Client: The target is a DUF1841 family protein from Pseudomonadaceae: MQEHDERDEDEGFAEAALIQAIENQLESGDPATAQAVYNKLTLVGHEREDTLRLMALVLAWEIRQMMREQRPFDRERYEQALRALPELPEDDDKSDLAEMPDQ

The starting nanobody, numbered sequentially, is: QVQLVESGGGMVQPGGSLRLSCAASGFSFDQYESSWVRRAPGKGPEWVSTIREIPPKISYAESVEGRFTISRDNAKNTLYLQMNSLKPEDTALYYCAKRNLFSIRPGMVYWGQGTQVTVSS

Co-folded model of the target and the binder:
């Protein structure tokens, strides 16, 4: 019962909550890298909405690594991944195969 | 309620072809990446291929690259795997899987029930 509720809550928070977190970073100027990356992407022609979605995907990725590795949010890794946009970090999503249902 | 249903499996001779389908309901196509994963008898799960829309990317396991093609029909919310030049080692139960791209929790993957592919003489 409770596992279903947690999954539903995660899905309900997904994109919108991450976008708001990116907007908060831009408004606060912390990290400064967020504004720099936003400016770079929009200057080369990405729309605002697409830029925020790309940045949100990086944020989601770092939070997943943080939870998978059971360690604090790694600001340096997050900022490095932001600087690589529009390329997204790849990896560990395939490791979720170990959670495949046994039926 | 979300649902994934695979179809298109069957028996085929080596060198043959099959096209698998995965009908999805309850998923927004631009928030999910979609994958094919297979499980051969006596082996653990093996990732086969992944497709995502944003940003666009398709990737394949080395063992199938050049022989298999993943694709998607967003209007029908259906994922496909075209399998050509099939070999006996491709025999497996093939699953489709979907993961929300914006999920912050690891391991949040939706799975279908699988469709059997058997390649033998």
């Amino acid at each position: 019962m409770q596992e279903h509720d947690e999954r539903d809550e995660d899905e309900g928070f997904a994109e919108a909550a991450l976008i708001q977190a990116i907007e908060n970073q831009l408004e606060s100027g912390d990290p400064a890298t967020a504004q720099a990356v936003y400016n770079k992407l929009t200057l080369v022609g990405h729309e605002r909405e697409d830029t925020l979605r790309l940045m949100a995907l990086v944020l989601a990725w770092e939070i997943r690594q943080m939870m998978r590795e059971q360690r604090p949010f790694d600001r340096e890794r997050y900022e490095q991944a932001l600087r690589a946009l529009p390329e997204l970090p790849e990896d560990d999503d395939k490791s979720d195969l170990a959670e495949m249902p046994d039926q | 309620q979300v649902q994934l249903v695979e179809s298109g499996g069957g028996m085929v001779q080596p060198g043959g072809s099959l096209r698998l389908s995965c009908a999805a309901s309850g998923f927004s196509f631009d928030q999910y990446e979609s994958s094919w994963v297979r499980r051969a008898p006596g082996k653990g799960p093996e990732w086969v291929s992944t497709i995502r829309e944003i940003p666009p990317k398709i990737s394949y396991a080395e063992s199938v690259e050049g022989r298999f093609t993943i694709s998607r029909d967003n209007a029908k919310n259906t994922l496909y795997l075209q399998m050509n030049s099939l070999k006996p080692e491709d025999t497996a139960l093939y699953y489709c899987a979907k993961r929300n791209l914006f999920s912050i929790r690891p391991g949040m993957v939706y799975w279908g029930q699988g469709t059997q592919v058997t390649v033998s003489s």

How does it sit?

Consultant: All structures and binding changes here are computed, not measured. The binder's CDR3 loop lays Phe102 and Ile104 against target helices around Leu18, Leu57 and Ala60. CDR1 reaches target Glu11, Glu15 and Arg53, while the framework covers target Leu97 and Met100, beside an acidic stretch.

Client: Binder Phe102 touches target Glu15, Leu18, Arg53, Ala56 and Leu57; Pro106 meets target Met67 and Arg68; Tyr110 hydrogen-bonds to target Glu11. Is F102Y+P106A+Y110N a weaker or stronger partner?

Consultant: Far weaker, by prediction. Tyr102 keeps the same neighbours, but Ala106 and Asn110 lose theirs. Those losses may matter, though no change is isolated.

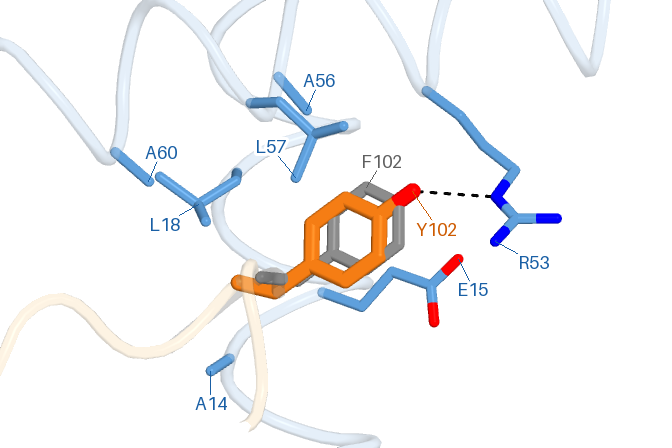
F102Y (old side chain gray, new orange) near target Leu18, Arg53 and Leu57 (blue). Each close-up shows one of several predicted models, with close polar atoms joined by dashes; only those that persist from model to model count as bonds in the text.

Client: Binder Glu33 lies near target Asp93, Arg105 touches target Asp10 and Met67, and Gly107's backbone hydrogen-bonds to target Asp96. Is E33L+R105H+G107P beneficial, detrimental or neutral?

Consultant: Detrimental, as modelled. His105 retains only target Met67, and Leu33 makes little contact. Proline lacks an amide hydrogen, which may explain the lost backbone bond.

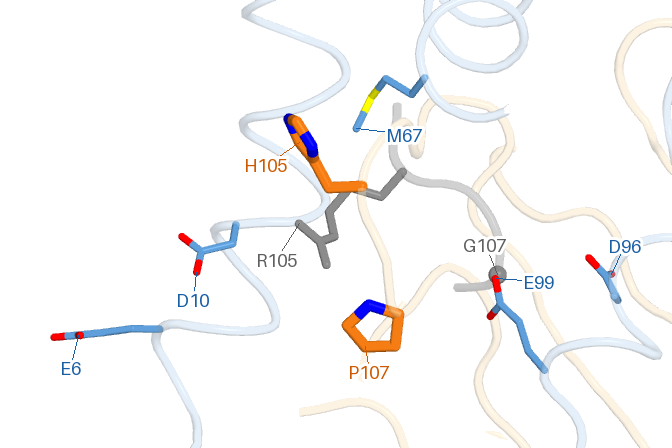
R105H+G107P near target Asp10, Met67 and Asp96.

Client: Does F102I+P106N+G107R, replacing that same ring, proline and glycine, weaken or strengthen binding?

Consultant: It weakens predicted binding. Ile102 keeps the ring's neighbours, Asn106 bonds backbone to backbone with target Asp96, and Arg107 pairs with target Glu99. These gains apparently cannot offset losses that include packing against target Met67 and Arg68.

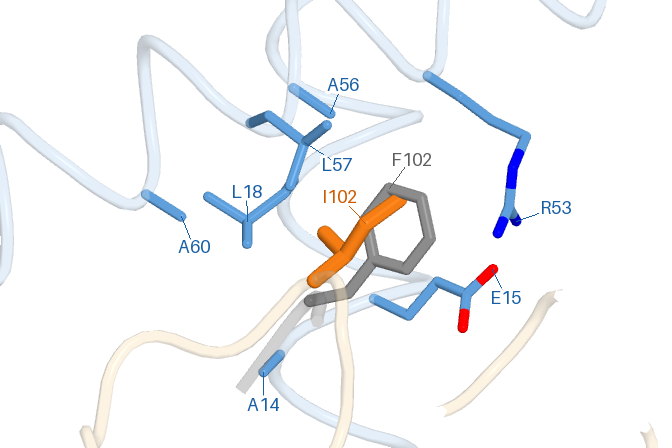
F102I near target Leu18, Arg53 and Leu57.

Client: Binder Ser103's backbone hydrogen-bonds to target Arg64. Is S103T expected to enhance or reduce affinity?

Consultant: Neither is expected. The bond persists, presumably because it does not need the side chain.

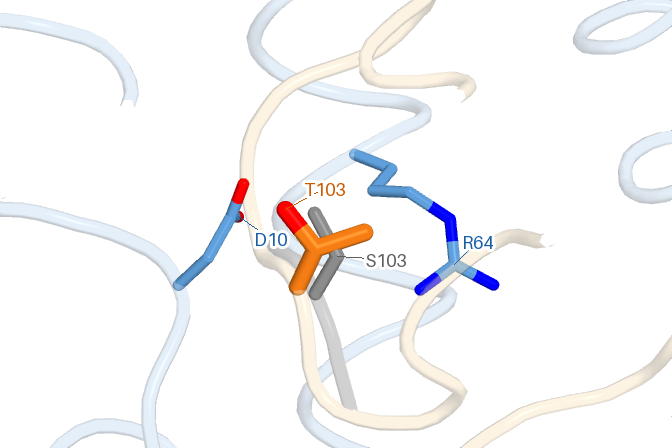
S103T near target Asp10 and Arg64.

Client: Binder Arg99 forms a salt bridge with target Asp93, close to the target's positive Arg64. Is R99K a weaker or stronger partner?

Consultant: Apparently neither, in the prediction. Lysine pairs with target Asp91 instead, suggesting that either positive side chain suits this acidic stretch.

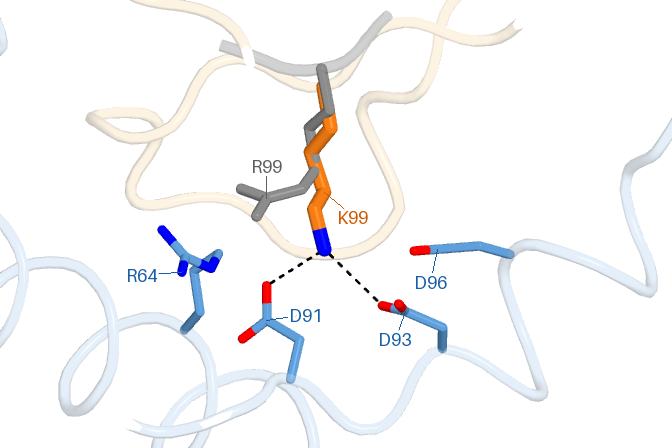
R99K near target Arg64, Asp91 and Asp93.

Client: F102L alone replaces the ring lying between the target helices. Which label fits: beneficial, detrimental or neutral?

Consultant: Predicted detrimental. Leucine loses target Arg53, and binder Gln31 loses its hydrogen bond to target Glu15. A broad, flat ring probably fills this site better.

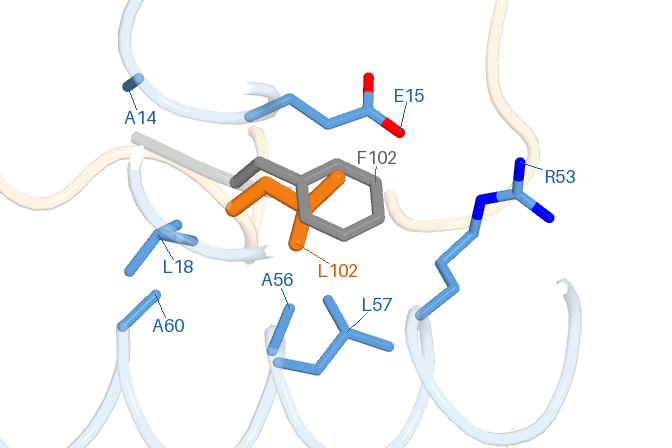
F102L near target Glu15, Arg53 and Leu57.

Client: Binder Glu33 faces a like charge, target Asp93. Does E33T weaken or strengthen binding?

Consultant: It strengthens modelled binding, replacing the starting design as the running best. Thr33 hydrogen-bonds to that aspartate, and binder Arg52 gains a salt bridge to it. Trading repulsion for attraction likely outweighs binder Tyr110 letting go of target Glu11.

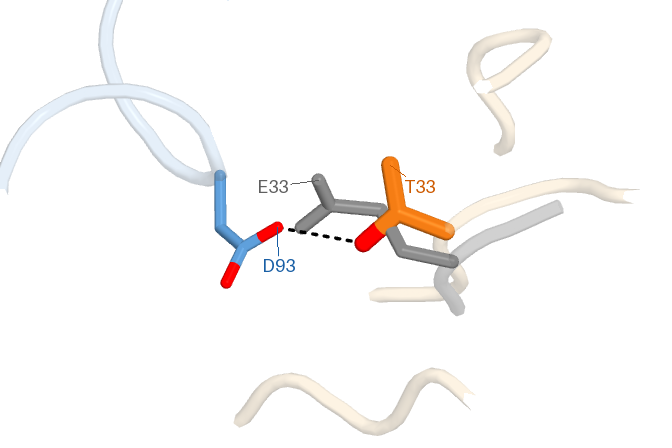
E33T beside target Asp93.

Client: With Thr33 carried forward, Phe102 still has its five target neighbours. Should F102I alone enhance or reduce affinity?

Consultant: A large reduction is expected. Isoleucine misses target Arg53, and salt bridges to target Asp92 and Asp93 disappear. Its branched shape seems a poor substitute for the ring.

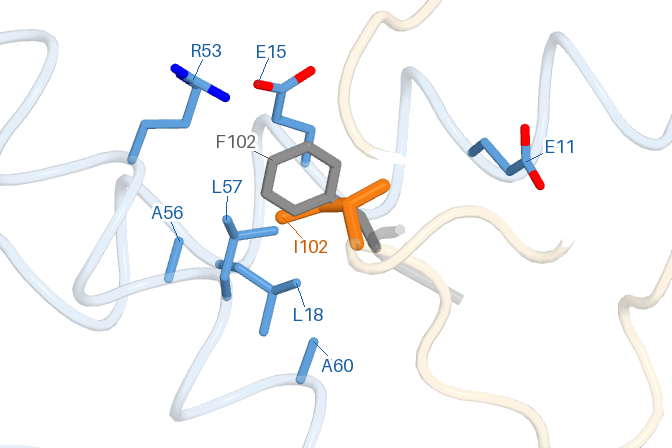
F102I near target Glu15, Leu18 and Arg53.

Client: Binder Arg99 now pairs with target Asp92, still near target Arg64. Does R99F make a weaker or stronger partner?

Consultant: Weaker, the prediction suggests. Phenylalanine rests against target Arg64 without charge repulsion but forfeits the salt bridge. Since lysine is tolerated, the positive charge probably matters.

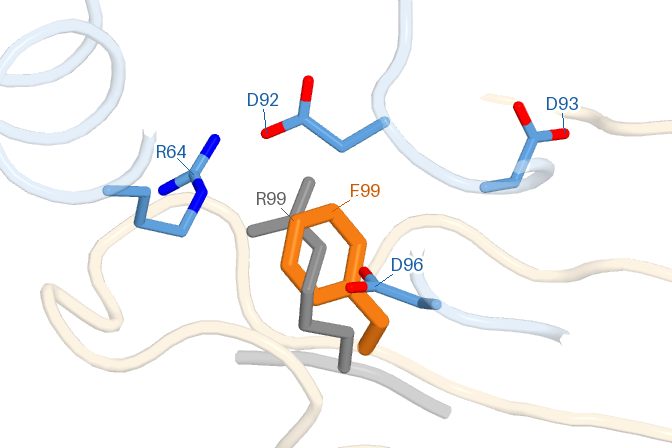
R99F near target Arg64, Asp92 and Asp93.

Client: Binder Val109 rests against target Asp96. Would you call V109Y beneficial, detrimental or neutral?

Consultant: Beneficial, as computed, and it joins E33T in the running best. Tyrosine hydrogen-bonds to target Asp93 and Asp96 and touches target Leu97. A ring tipped with a hydrogen-bond donor plausibly suits this partly acidic, partly greasy surface.

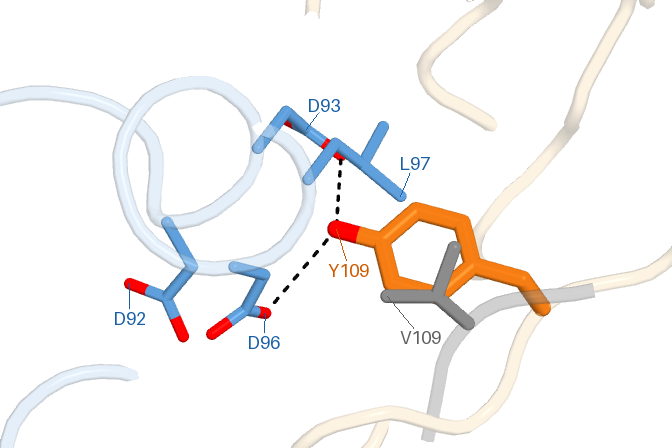
V109Y near target Asp93, Asp96 and Leu97.

Client: Binder Met108 only grazes target Arg7. Does M108G weaken or strengthen binding?

Consultant: Predicted binding weakens. Glycine also makes scant contact, so local contacts don't explain it. CDR1 loses hydrogen bonds to target Glu11, Glu15 and Arg53, perhaps because a floppier CDR3 shifts the binder.

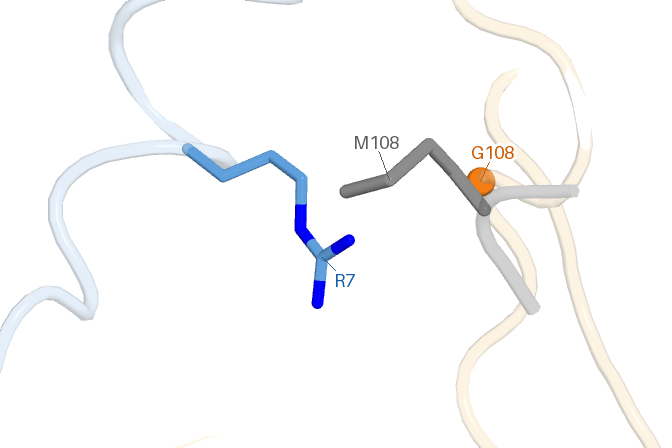
M108G beside target Arg7.

Client: Binder Phe29 has no lasting target contact, Gln31 hydrogen-bonds to target Glu15, and Ile104 touches target Leu18, Ala60 and Ile63. Is F29S+Q31Y+I104T expected to enhance or reduce affinity?

Consultant: Expected to enhance it, so all three enter the running best. Tyr31 lies against target Arg53, Thr104 keeps isoleucine's neighbours, and Ser29 stays off the interface. Binder Arg99 gains a salt bridge to target Asp91. This round cannot show which change helps.

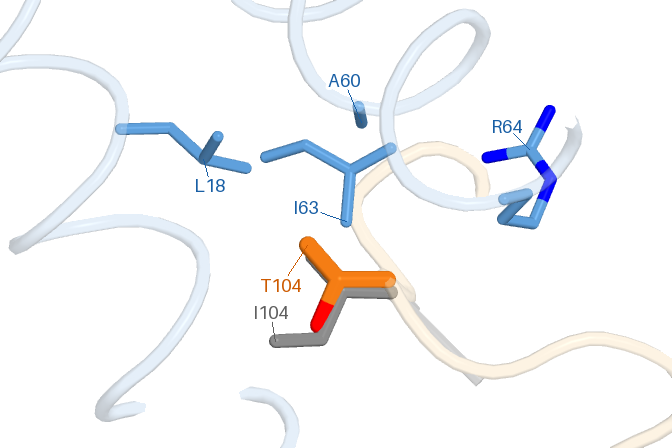
I104T near target Leu18, Ala60 and Ile63.

Client: Binder Thr104 now occupies that hydrophobic patch. Is T104V a weaker or stronger partner?

Consultant: Neither, as modelled, so threonine stays. Similarly sized valine touches the same residues, suggesting that the hydroxyl is dispensable.

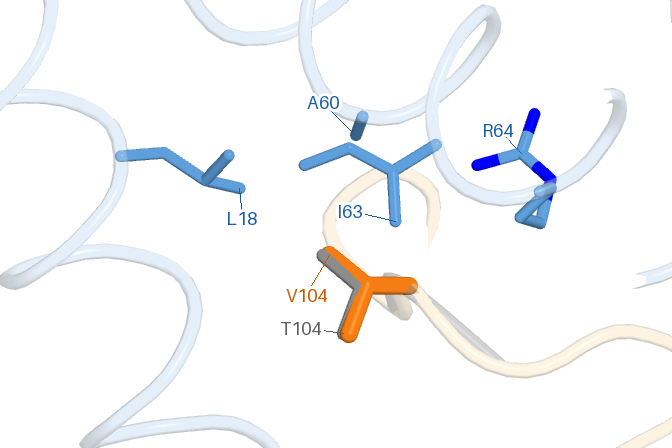
T104V near target Leu18, Ala60 and Ile63.

Client: Binder Phe102 still spans the helices from target Glu15 to Leu57. Is F102V beneficial, detrimental or neutral?

Consultant: Detrimental, by prediction. Valine keeps those two contacts but loses target Leu18, Arg53 and Ala56. Like leucine and isoleucine, it probably cannot fill the ring's space.

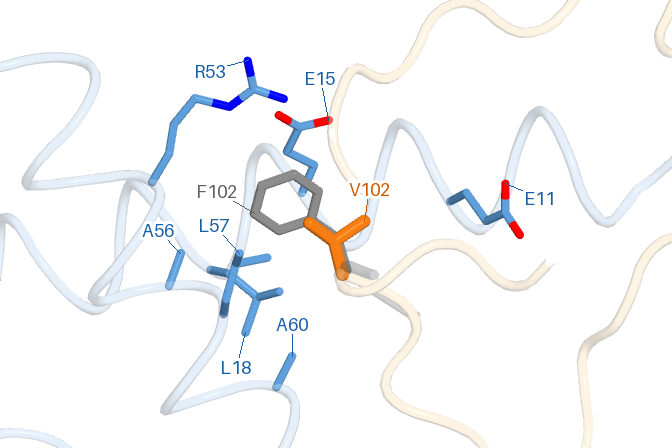
F102V near target Glu15, Leu18 and Leu57.

Client: Binder Tyr31 leans on target Arg53. Does Y31T weaken or strengthen binding?

Consultant: Neither; predicted binding is about steady, and tyrosine stays. Threonine only brushes that arginine, so this ring's packing seems to contribute little.

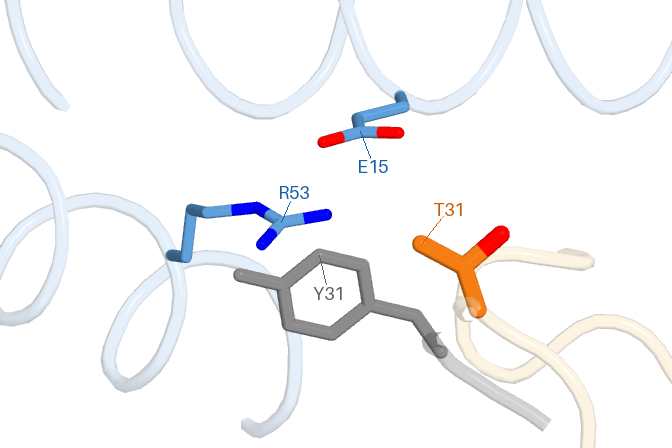
Y31T near target Glu15 and Arg53.

Client: Binder Thr104 touches target Leu18, Ala60 and Ile63. Should T104L enhance or reduce affinity?

Consultant: It is expected to do neither. Leucine also reaches target Ala14 without evident benefit, so this patch appears to accept several sizes.

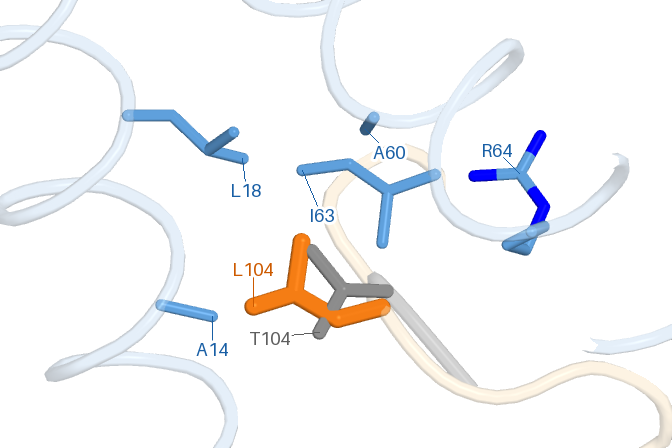
T104L near target Ala14, Leu18 and Ile63.

Client: Which design is best overall?

Consultant: The one carrying F29S+Q31Y+E33T+I104T+V109Y, predicted to bind far better than the start, with a confidently modelled interface: QVQLVESGGGMVQPGGSLRLSCAASGFSSDYYTSSWVRRAPGKGPEWVSTIREIPPKISYAESVEGRFTISRDNAKNTLYLQMNSLKPEDTALYYCAKRNLFSTRPGMYYWGQGTQVTVSS

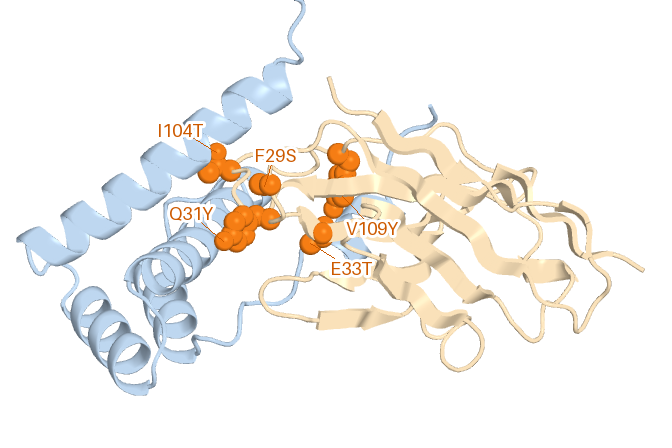
The final complex, with the target pale blue, the binder pale orange and changed side chains as orange spheres.

Client: What does this target want from a binder?

Consultant: On the helices, the predictions favor phenylalanine at binder position 102, with threonine, valine or leucine serving about equally at 104. Along the target's acidic stretch from Asp91 to Asp96, they favor a small hydrogen-bond donor at binder position 33, a positive charge at 99 and tyrosine at 109. Binder positions 31 and 103 tolerate threonine.

They disfavor aliphatic replacements at 102, glutamate at 33, phenylalanine at 99 and glycine at 108. Keeping the binder's Arg105, Pro106, Gly107 and Tyr110 looks prudent, though that evidence comes only from combined changes.